A tryptophan sits on a helix of our target, the UPF0102 protein XYCOK13_14870 from Paenibacillaceae, offering a broad aromatic face among arginines and glutamines. That helix and the neighboring loops form the site for a 64-residue minibinder built around two helices. Every structure and binding effect we discuss is a prediction, obtained by scoring computer-modelled interfaces.

Here is the target: MNSRRLGKKALGDAGERSAAAFLAARGYRLLEQNWRCRSGELDIIAEKGARLIFVEVRTRQSDRKGTAAESVDVRKQWKLRQLAQIYLQQSRRQEEQVQFDVLALMWNGSEWSIQHIEHAF

And here is the starting binder: QDGFNAEELEEVLQALIARAKFVKRKIRSQEPGSEERRRSRRILRYAQQQFSEFEAEDVRRAAQ

Predicted starting complex, target first:
Amino acid sequence: MNSRRLGKKALGDAGERSAAAFLAARGYRLLEQNWRCRSGELDIIAEKGARLIFVEVRTRQSDRKGTAAESVDVRKQWKLRQLAQIYLQQSRRQEEQVQFDVLALMWNGSEWSIQHIEHAF
Amino acid sequence: QDGFNAEELEEVLQALIARAKFVKRKIRSQEPGSEERRRSRRILRYAQQQFSEFEAEDVRRAAQ
């Protein structure tokens, strides 16, 4: 299969796998991937040091100016914050310091380019 | 909708309240001036900010 035939779902799945590997290689301990509750899902939940880090994974196939890395929509930010609170309660991690990151991944047809935006919101 | 109904929003509200109460109790039991207490105070401040953002969004939704 050549790279022109990757669908949006296949690209997203591959991107999330690459994001998880990227974090693991940098010393993050991955706690959850695709954590779900009835209200929604969180892409990656990781820890490093004394911080619990919620990582939103964004993928794209073109070199569009700033779209994947520039911002997470304000409504999405709010939703992710609420989902994180549910996770904190269910996992009994209420005393953890929380951080929200973005991993922006660009597929150029043969490899991933990854930008890690710490404290993204 | 955005994936939250009234029951789910109530669940989030209770989680926010419970977290703030939990951290406040920890602060009261921690040694004044300790690094652990300073960390807990930062966490409480963050939790209070999250509550304010939840409240503000709830008001915006009610106005629509």

Each candidate makes replacements in the binder and is compared with the parent sequence, the best design up to that point.

## Positions 53 and 57

We begin with p.Glu53Pro + p.Glu57Leu. Glu53 forms a salt bridge with target Arg81 and a backbone hydrogen bond to target Trp78, the tryptophan we just met, against which Glu57 rests. Predicted binding is weaker, and no reliable pose emerges. Proline removes a charge and may distort the helix, but we cannot separate its effect from leucine's.

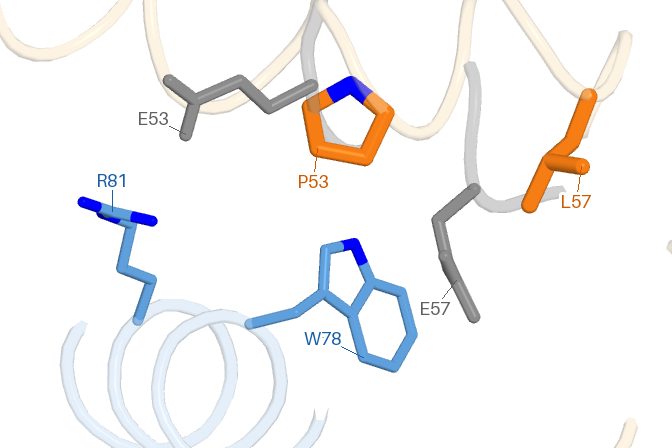
Here p.Glu53Pro + p.Glu57Leu is laid onto the parent's pose near Trp78 and Arg81, with old side chains gray, new ones orange and target residues blue. Dashes in these pictures mark polar contacts in a single prediction; the description keeps to bonds found in a majority of the models.

## Position 53

The replacement p.Glu53Gln keeps the size of the residue facing target Arg81 and removes its charge. This candidate is inferior by the score, with no convincing placement on the target. Since the shapes are so similar, the charge probably matters.

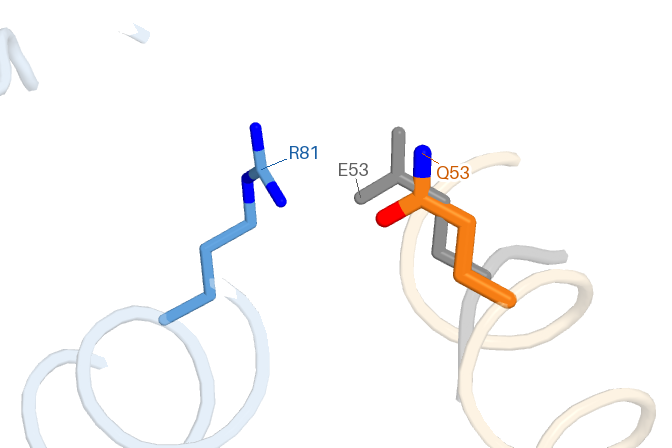
The replacement p.Glu53Gln beside target Arg81.

## Position 12

Valine lies against target Gln82 and Ile86, and p.Val12Ile adds one carbon. Predicted binding is essentially unchanged, so we keep the parent sequence. Isoleucine touches the same pair, suggesting that either branched hydrophobic residue fits. A new salt bridge from binder Glu11 to target Arg38 brings no evident benefit.

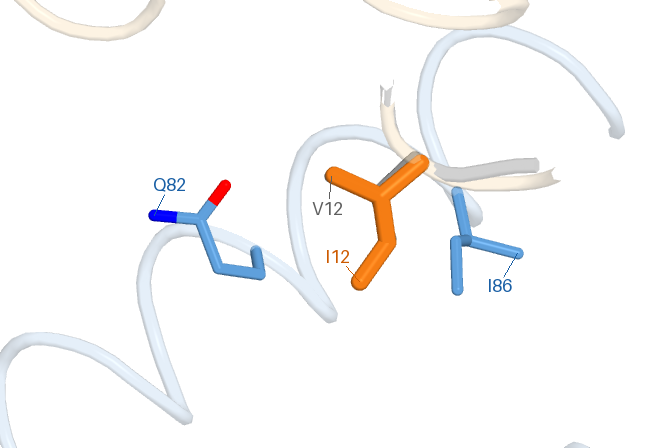
The replacement p.Val12Ile with target Gln82 and Ile86.

## Position 53

With p.Glu53Tyr, an aromatic ring replaces the acid that contacts target Trp78 and Arg81. The change is predicted to destabilize the complex, and the pose becomes uncertain. A ring can stack against such neighbors in principle, but here it apparently cannot substitute for the carboxylate.

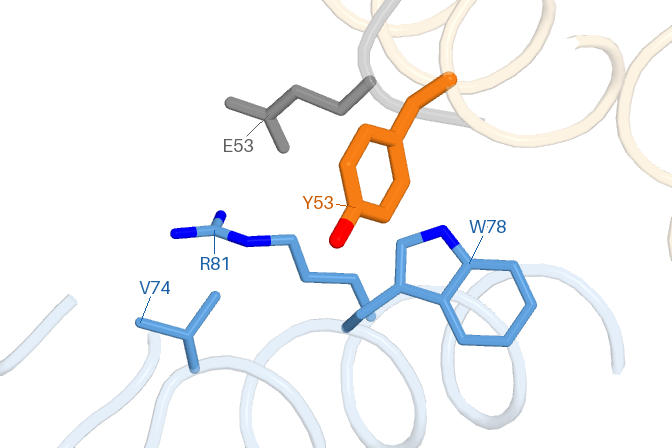
The replacement p.Glu53Tyr near target Val74, Trp78 and Arg81.

## Position 42

Now consider p.Arg42His, where arginine only grazes target Gln97. The score puts this candidate level with the parent sequence, which stays. Histidine grazes the same residue, so the position looks peripheral. Binder Gln50 also loses its contact with target Arg81, at no apparent cost.

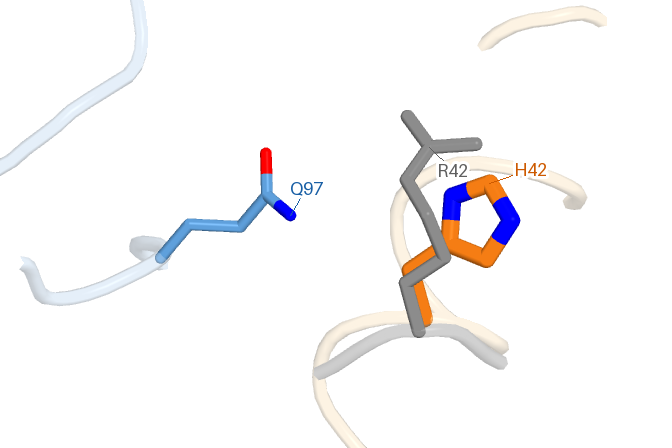
The replacement p.Arg42His beside target Gln97.

## Positions 19 and 50

In p.Arg19Tyr + p.Gln50Glu, both original residues touch the target. Arg19 lies along target Leu88 and Gln94 and hydrogen-bonds to the backbone of Gln94 and Glu96, while Gln50 leans on target Arg81. Predicted binding weakens, leaving no dependable pose. Tyrosine cannot reproduce arginine's array of hydrogen-bond donors, a plausible cause, although the new glutamate may contribute.

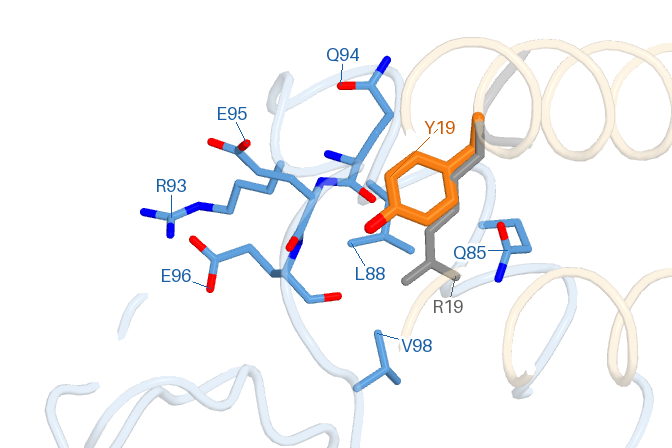
The replacement p.Arg19Tyr laid onto the parent's pose, near target Leu88, Gln94 and Glu96.

## Position 39

The arginine replaced in p.Arg39Phe donates hydrogen bonds to the backbone of target Ala50 and Glu95. The predicted effect is neutral, and the parent sequence stands. Phenylalanine merely brushes target Glu95 and Gln97, and binder Ile43 loses contact with target Glu96. These hydrogen bonds seem dispensable, perhaps because water can readily replace them.

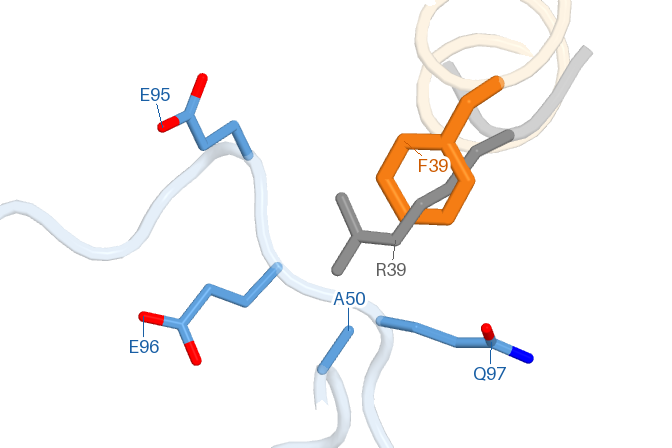
The replacement p.Arg39Phe with target Ala50, Glu95, Glu96 and Gln97.

## Positions 18 and 59

Neither residue in p.Ala18Ser + p.Val59Ala starts with a steady target contact. The pair is superior by the score, and this candidate becomes the parent sequence. Ser18 lightly touches target Gln89 and Gln94, Ala59 makes no lasting contact, and binder Glu11 gains a salt bridge to target Arg38. A hydroxyl plausibly suits those glutamines, but neither replacement is tested alone, and the same bridge appeared earlier without benefit.

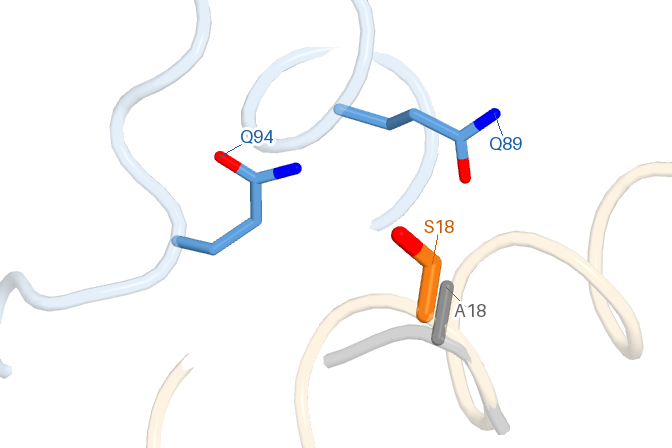
The replacement p.Ala18Ser near target Gln89 and Gln94.

## Position 16

Next comes p.Leu16His, at a leucine resting on target Gln85. Predicted binding is much stronger, and we carry the histidine forward. It keeps the Gln85 contact and adds a hydrogen bond to target Gln82. Binder Gln50 now hydrogen-bonds to target Gln85, and binder Phe54 settles against target Gln82. The likely lesson is that this glutamine-rich surface rewards a side chain that can both pack and hydrogen-bond.

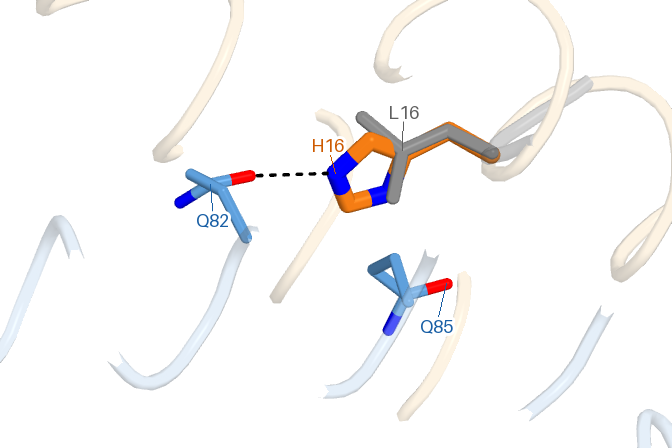
The replacement p.Leu16His with target Gln82 and Gln85.

## Position 43

Isoleucine spans target Glu95, Glu96 and Gln97, and p.Ile43Thr makes it smaller and more polar. By the score, little changes, so isoleucine stays. Threonine retains only the Glu95 contact, suggesting that broad coverage of this polar loop adds little.

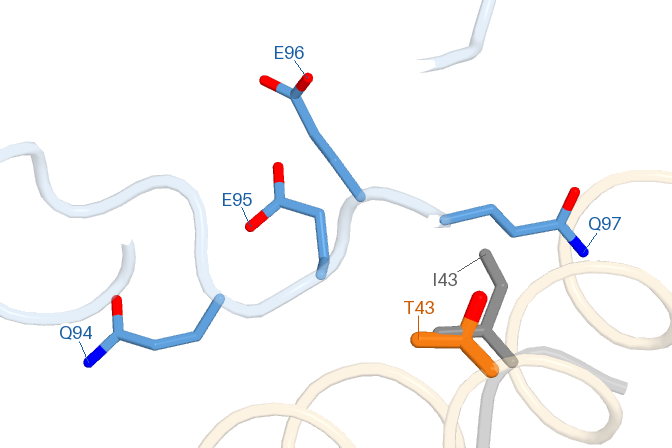
The replacement p.Ile43Thr beside the target loop from Gln94 to Gln97.

## Positions 19 and 43

With p.Arg19Glu + p.Ile43Phe, we alter the arginine bonded to the backbone of target Gln94 and Glu96, along with the isoleucine covering the same loop. The pair is predicted to destabilize the complex severely, and no trustworthy pose remains. Glutamate probably fares poorly near backbone carbonyls and an acidic loop, though phenylalanine could also crowd it.

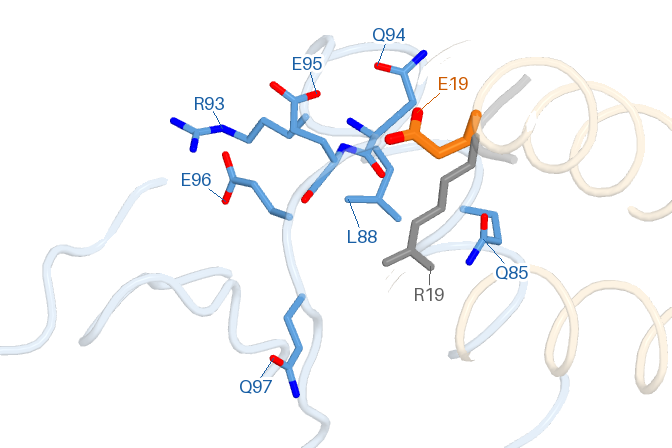
The replacement p.Arg19Glu laid onto the parent's pose, near target Leu88, Gln94, Glu95 and Glu96.

## Positions 4 and 16

Take p.Phe4His + p.His16Ala. Phe4 nestles among target Ser39, Trp78, Lys79, Gln82 and Leu83, while His16 engages target Gln82 and Gln85. This candidate is far inferior by the score, and its placement is unresolved. Alanine cannot make histidine's hydrogen bond, and a polar ring may suit Phe4's niche poorly. Either could account for the loss.

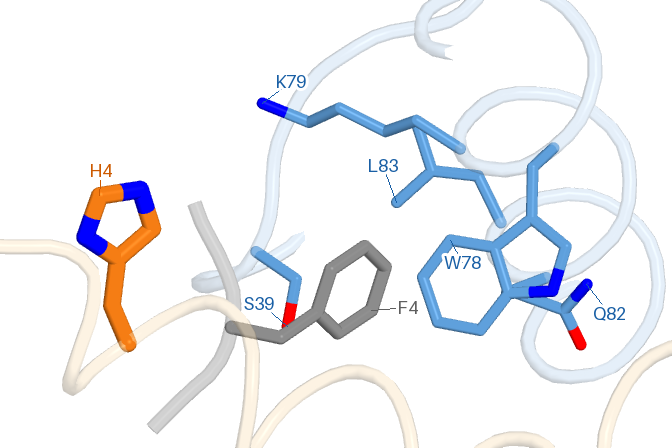
The replacement p.Phe4His laid onto the parent's pose, among target Ser39, Trp78, Lys79, Gln82 and Leu83.

## Positions 12 and 22

Two hydrophobic residues turn polar in p.Val12Gln + p.Phe22Asn: valine against target Gln82 and Ile86, and phenylalanine against target Gln94. Predicted binding is much weaker, with no settled pose. Target Ile86 may need a nonpolar partner, which would fit the tolerance for isoleucine at 12, but both replacements remain suspects.

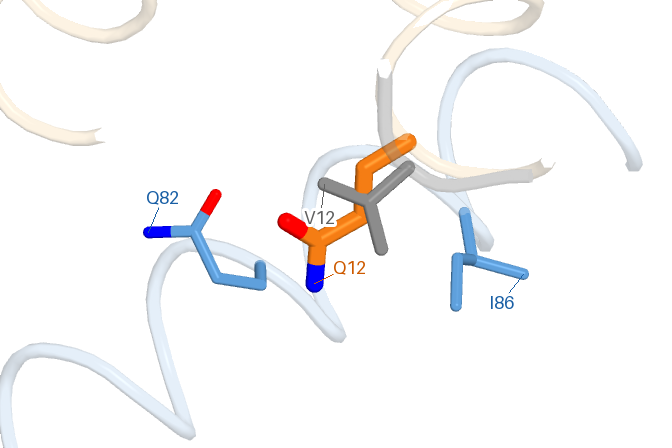
The replacement p.Val12Gln laid onto the parent's pose, beside target Gln82 and Ile86.

## Positions 9 and 19

The candidate p.Leu9Lys + p.Arg19Asn changes a leucine that just reaches target Trp78 and the arginine lying on target Leu88 and Gln94. We see a large predicted destabilization and no credible pose. Asparagine is probably too short for arginine's backbone bonds, although lysine might separately disturb the binder's own packing.

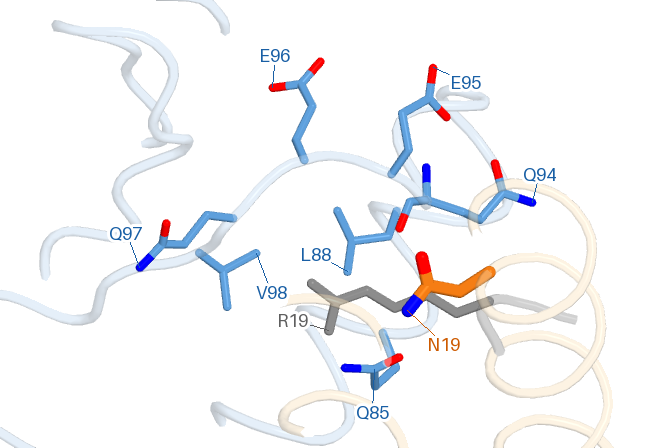
The replacement p.Arg19Asn laid onto the parent's pose, near target Leu88, Gln94 and Glu96.

## Position 22

Now p.Phe22Val shrinks the residue resting on target Gln94. The replacement is predicted to stabilize the complex, and it joins the parent sequence. Valine touches both Gln94 and Glu95 of the target. Perhaps a compact nonpolar group lets this loop settle more comfortably than a ring does.

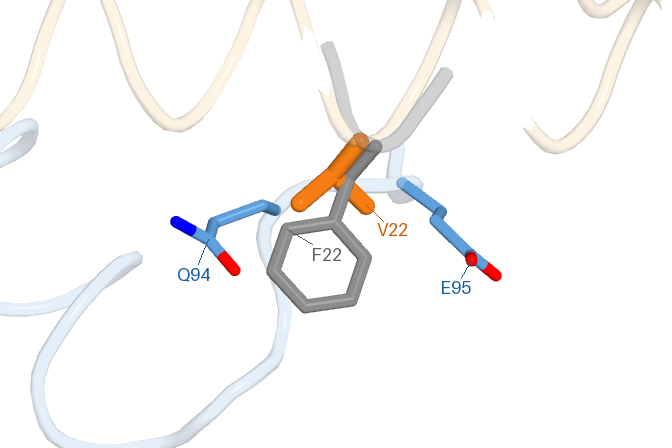
The replacement p.Phe22Val with target Gln94 and Glu95.

## Position 23

One residue along, p.Val23His replaces a valine that skims target Gln94 and Glu95. The score finds this candidate greatly inferior. Histidine does hydrogen-bond to the backbone of target Gln94 and press against Glu95, but binder Ile43 loses target Glu95 and binder Glu53 loses its bridge to target Arg81. The ring may shift the binder, so a new hydrogen bond is no guarantee of improvement.

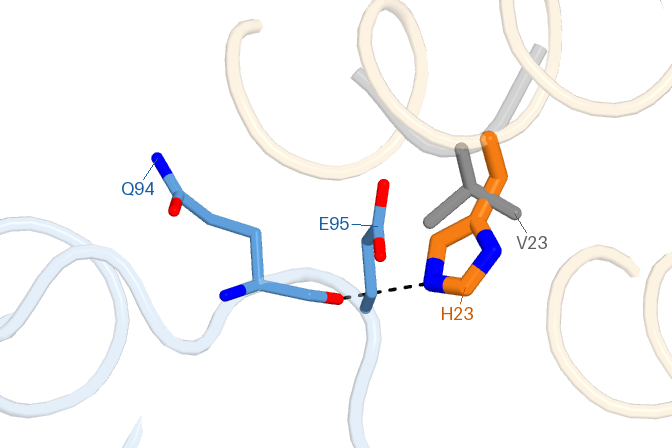
The replacement p.Val23His with target Gln94 and Glu95.

## Position 46

The replacement p.Tyr46Phe removes a hydroxyl from a residue with no steady target contact in the current parent sequence. Predicted binding is comparable, and we keep tyrosine. Phenylalanine makes no persistent contact either, while binder Arg39 gains a hydrogen bond to target Gln97. Notice that the same Ile43 and Glu53 contacts disappear as with p.Val23His, so those losses alone cannot explain that candidate's decline.

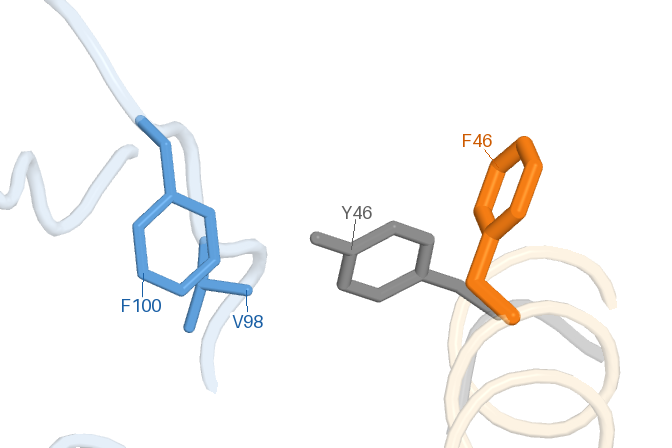
The replacement p.Tyr46Phe near target Val98 and Phe100.

## Position 23

With p.Val23Ile, we slightly enlarge the valine at the edge of target Gln94 and Glu95. This is predicted neither to stabilize nor to destabilize the complex, so valine stays. Isoleucine skims the same pair, though binder Ile43 loses target Glu95. An extra aliphatic carbon apparently fits where histidine's polar ring does not.

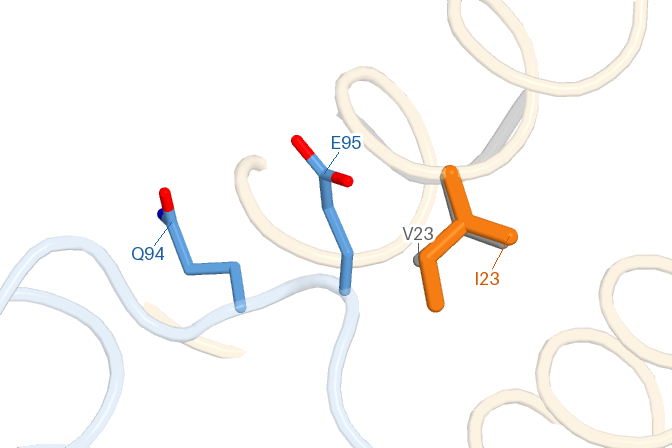
The replacement p.Val23Ile with target Gln94 and Glu95.

## Position 19

In p.Arg19Ile, only the arginine changes, the one that covers target Leu88 and bonds to the backbone of target Gln94 and Glu96. Predicted binding is far weaker, and the model cannot place the binder with confidence. This isolates the position, and suggests that nonpolar bulk cannot replace arginine's reach and hydrogen-bond donors.

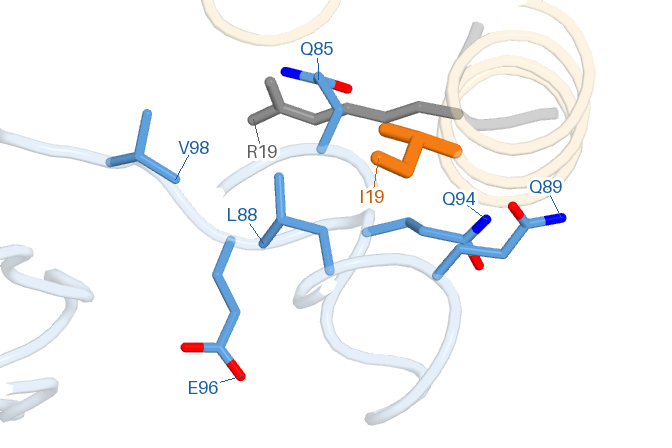
The replacement p.Arg19Ile laid onto the parent's pose, near target Leu88, Gln94 and Glu96.

## The resulting design

The best design overall carries p.Leu16His + p.Ala18Ser + p.Phe22Val + p.Val59Ala: QDGFNAEELEEVLQAHISRAKVVKRKIRSQEPGSEERRRSRRILRYAQQQFSEFEAEDARRAAQ

It is far superior to the start by the score, with a confidently predicted interface in which Ser18 also hydrogen-bonds to target Gln94.

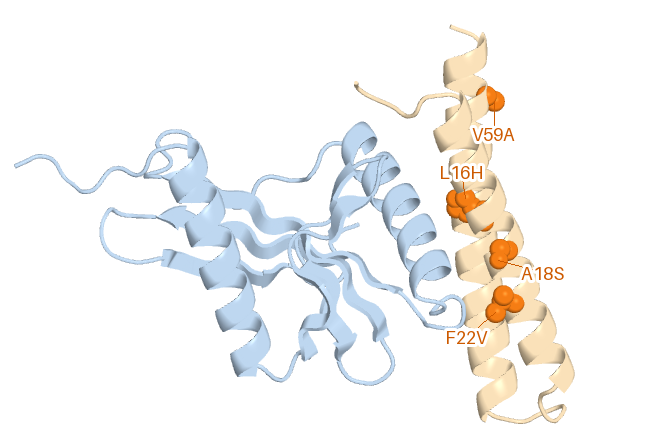
The whole final complex, with the target pale blue, the binder pale orange and side chains that differ from the start as orange spheres.

So what does this target want? The predictions favor a binder with arginine at 19, reaching the backbone of target Gln94 and Glu96, and histidine at 16, pairing with target Gln82 and Gln85. They favor glutamate at 53 near target Arg81, even though that salt bridge comes and goes. Compact nonpolar residues suit 22 and 23 beside the target loop, and valine or isoleucine suits 12 against target Ile86. Phenylalanine at 4, next to target Trp78, and serine at 18 look worth keeping, though neither is tested alone.

Binder positions 39, 42, 43 and 46 tolerate the single replacements tried. The predictions argue against giving up the arginine at 19, neutralizing the acid at 53 or placing histidine at 23, and, less certainly, against making 4 or 12 polar.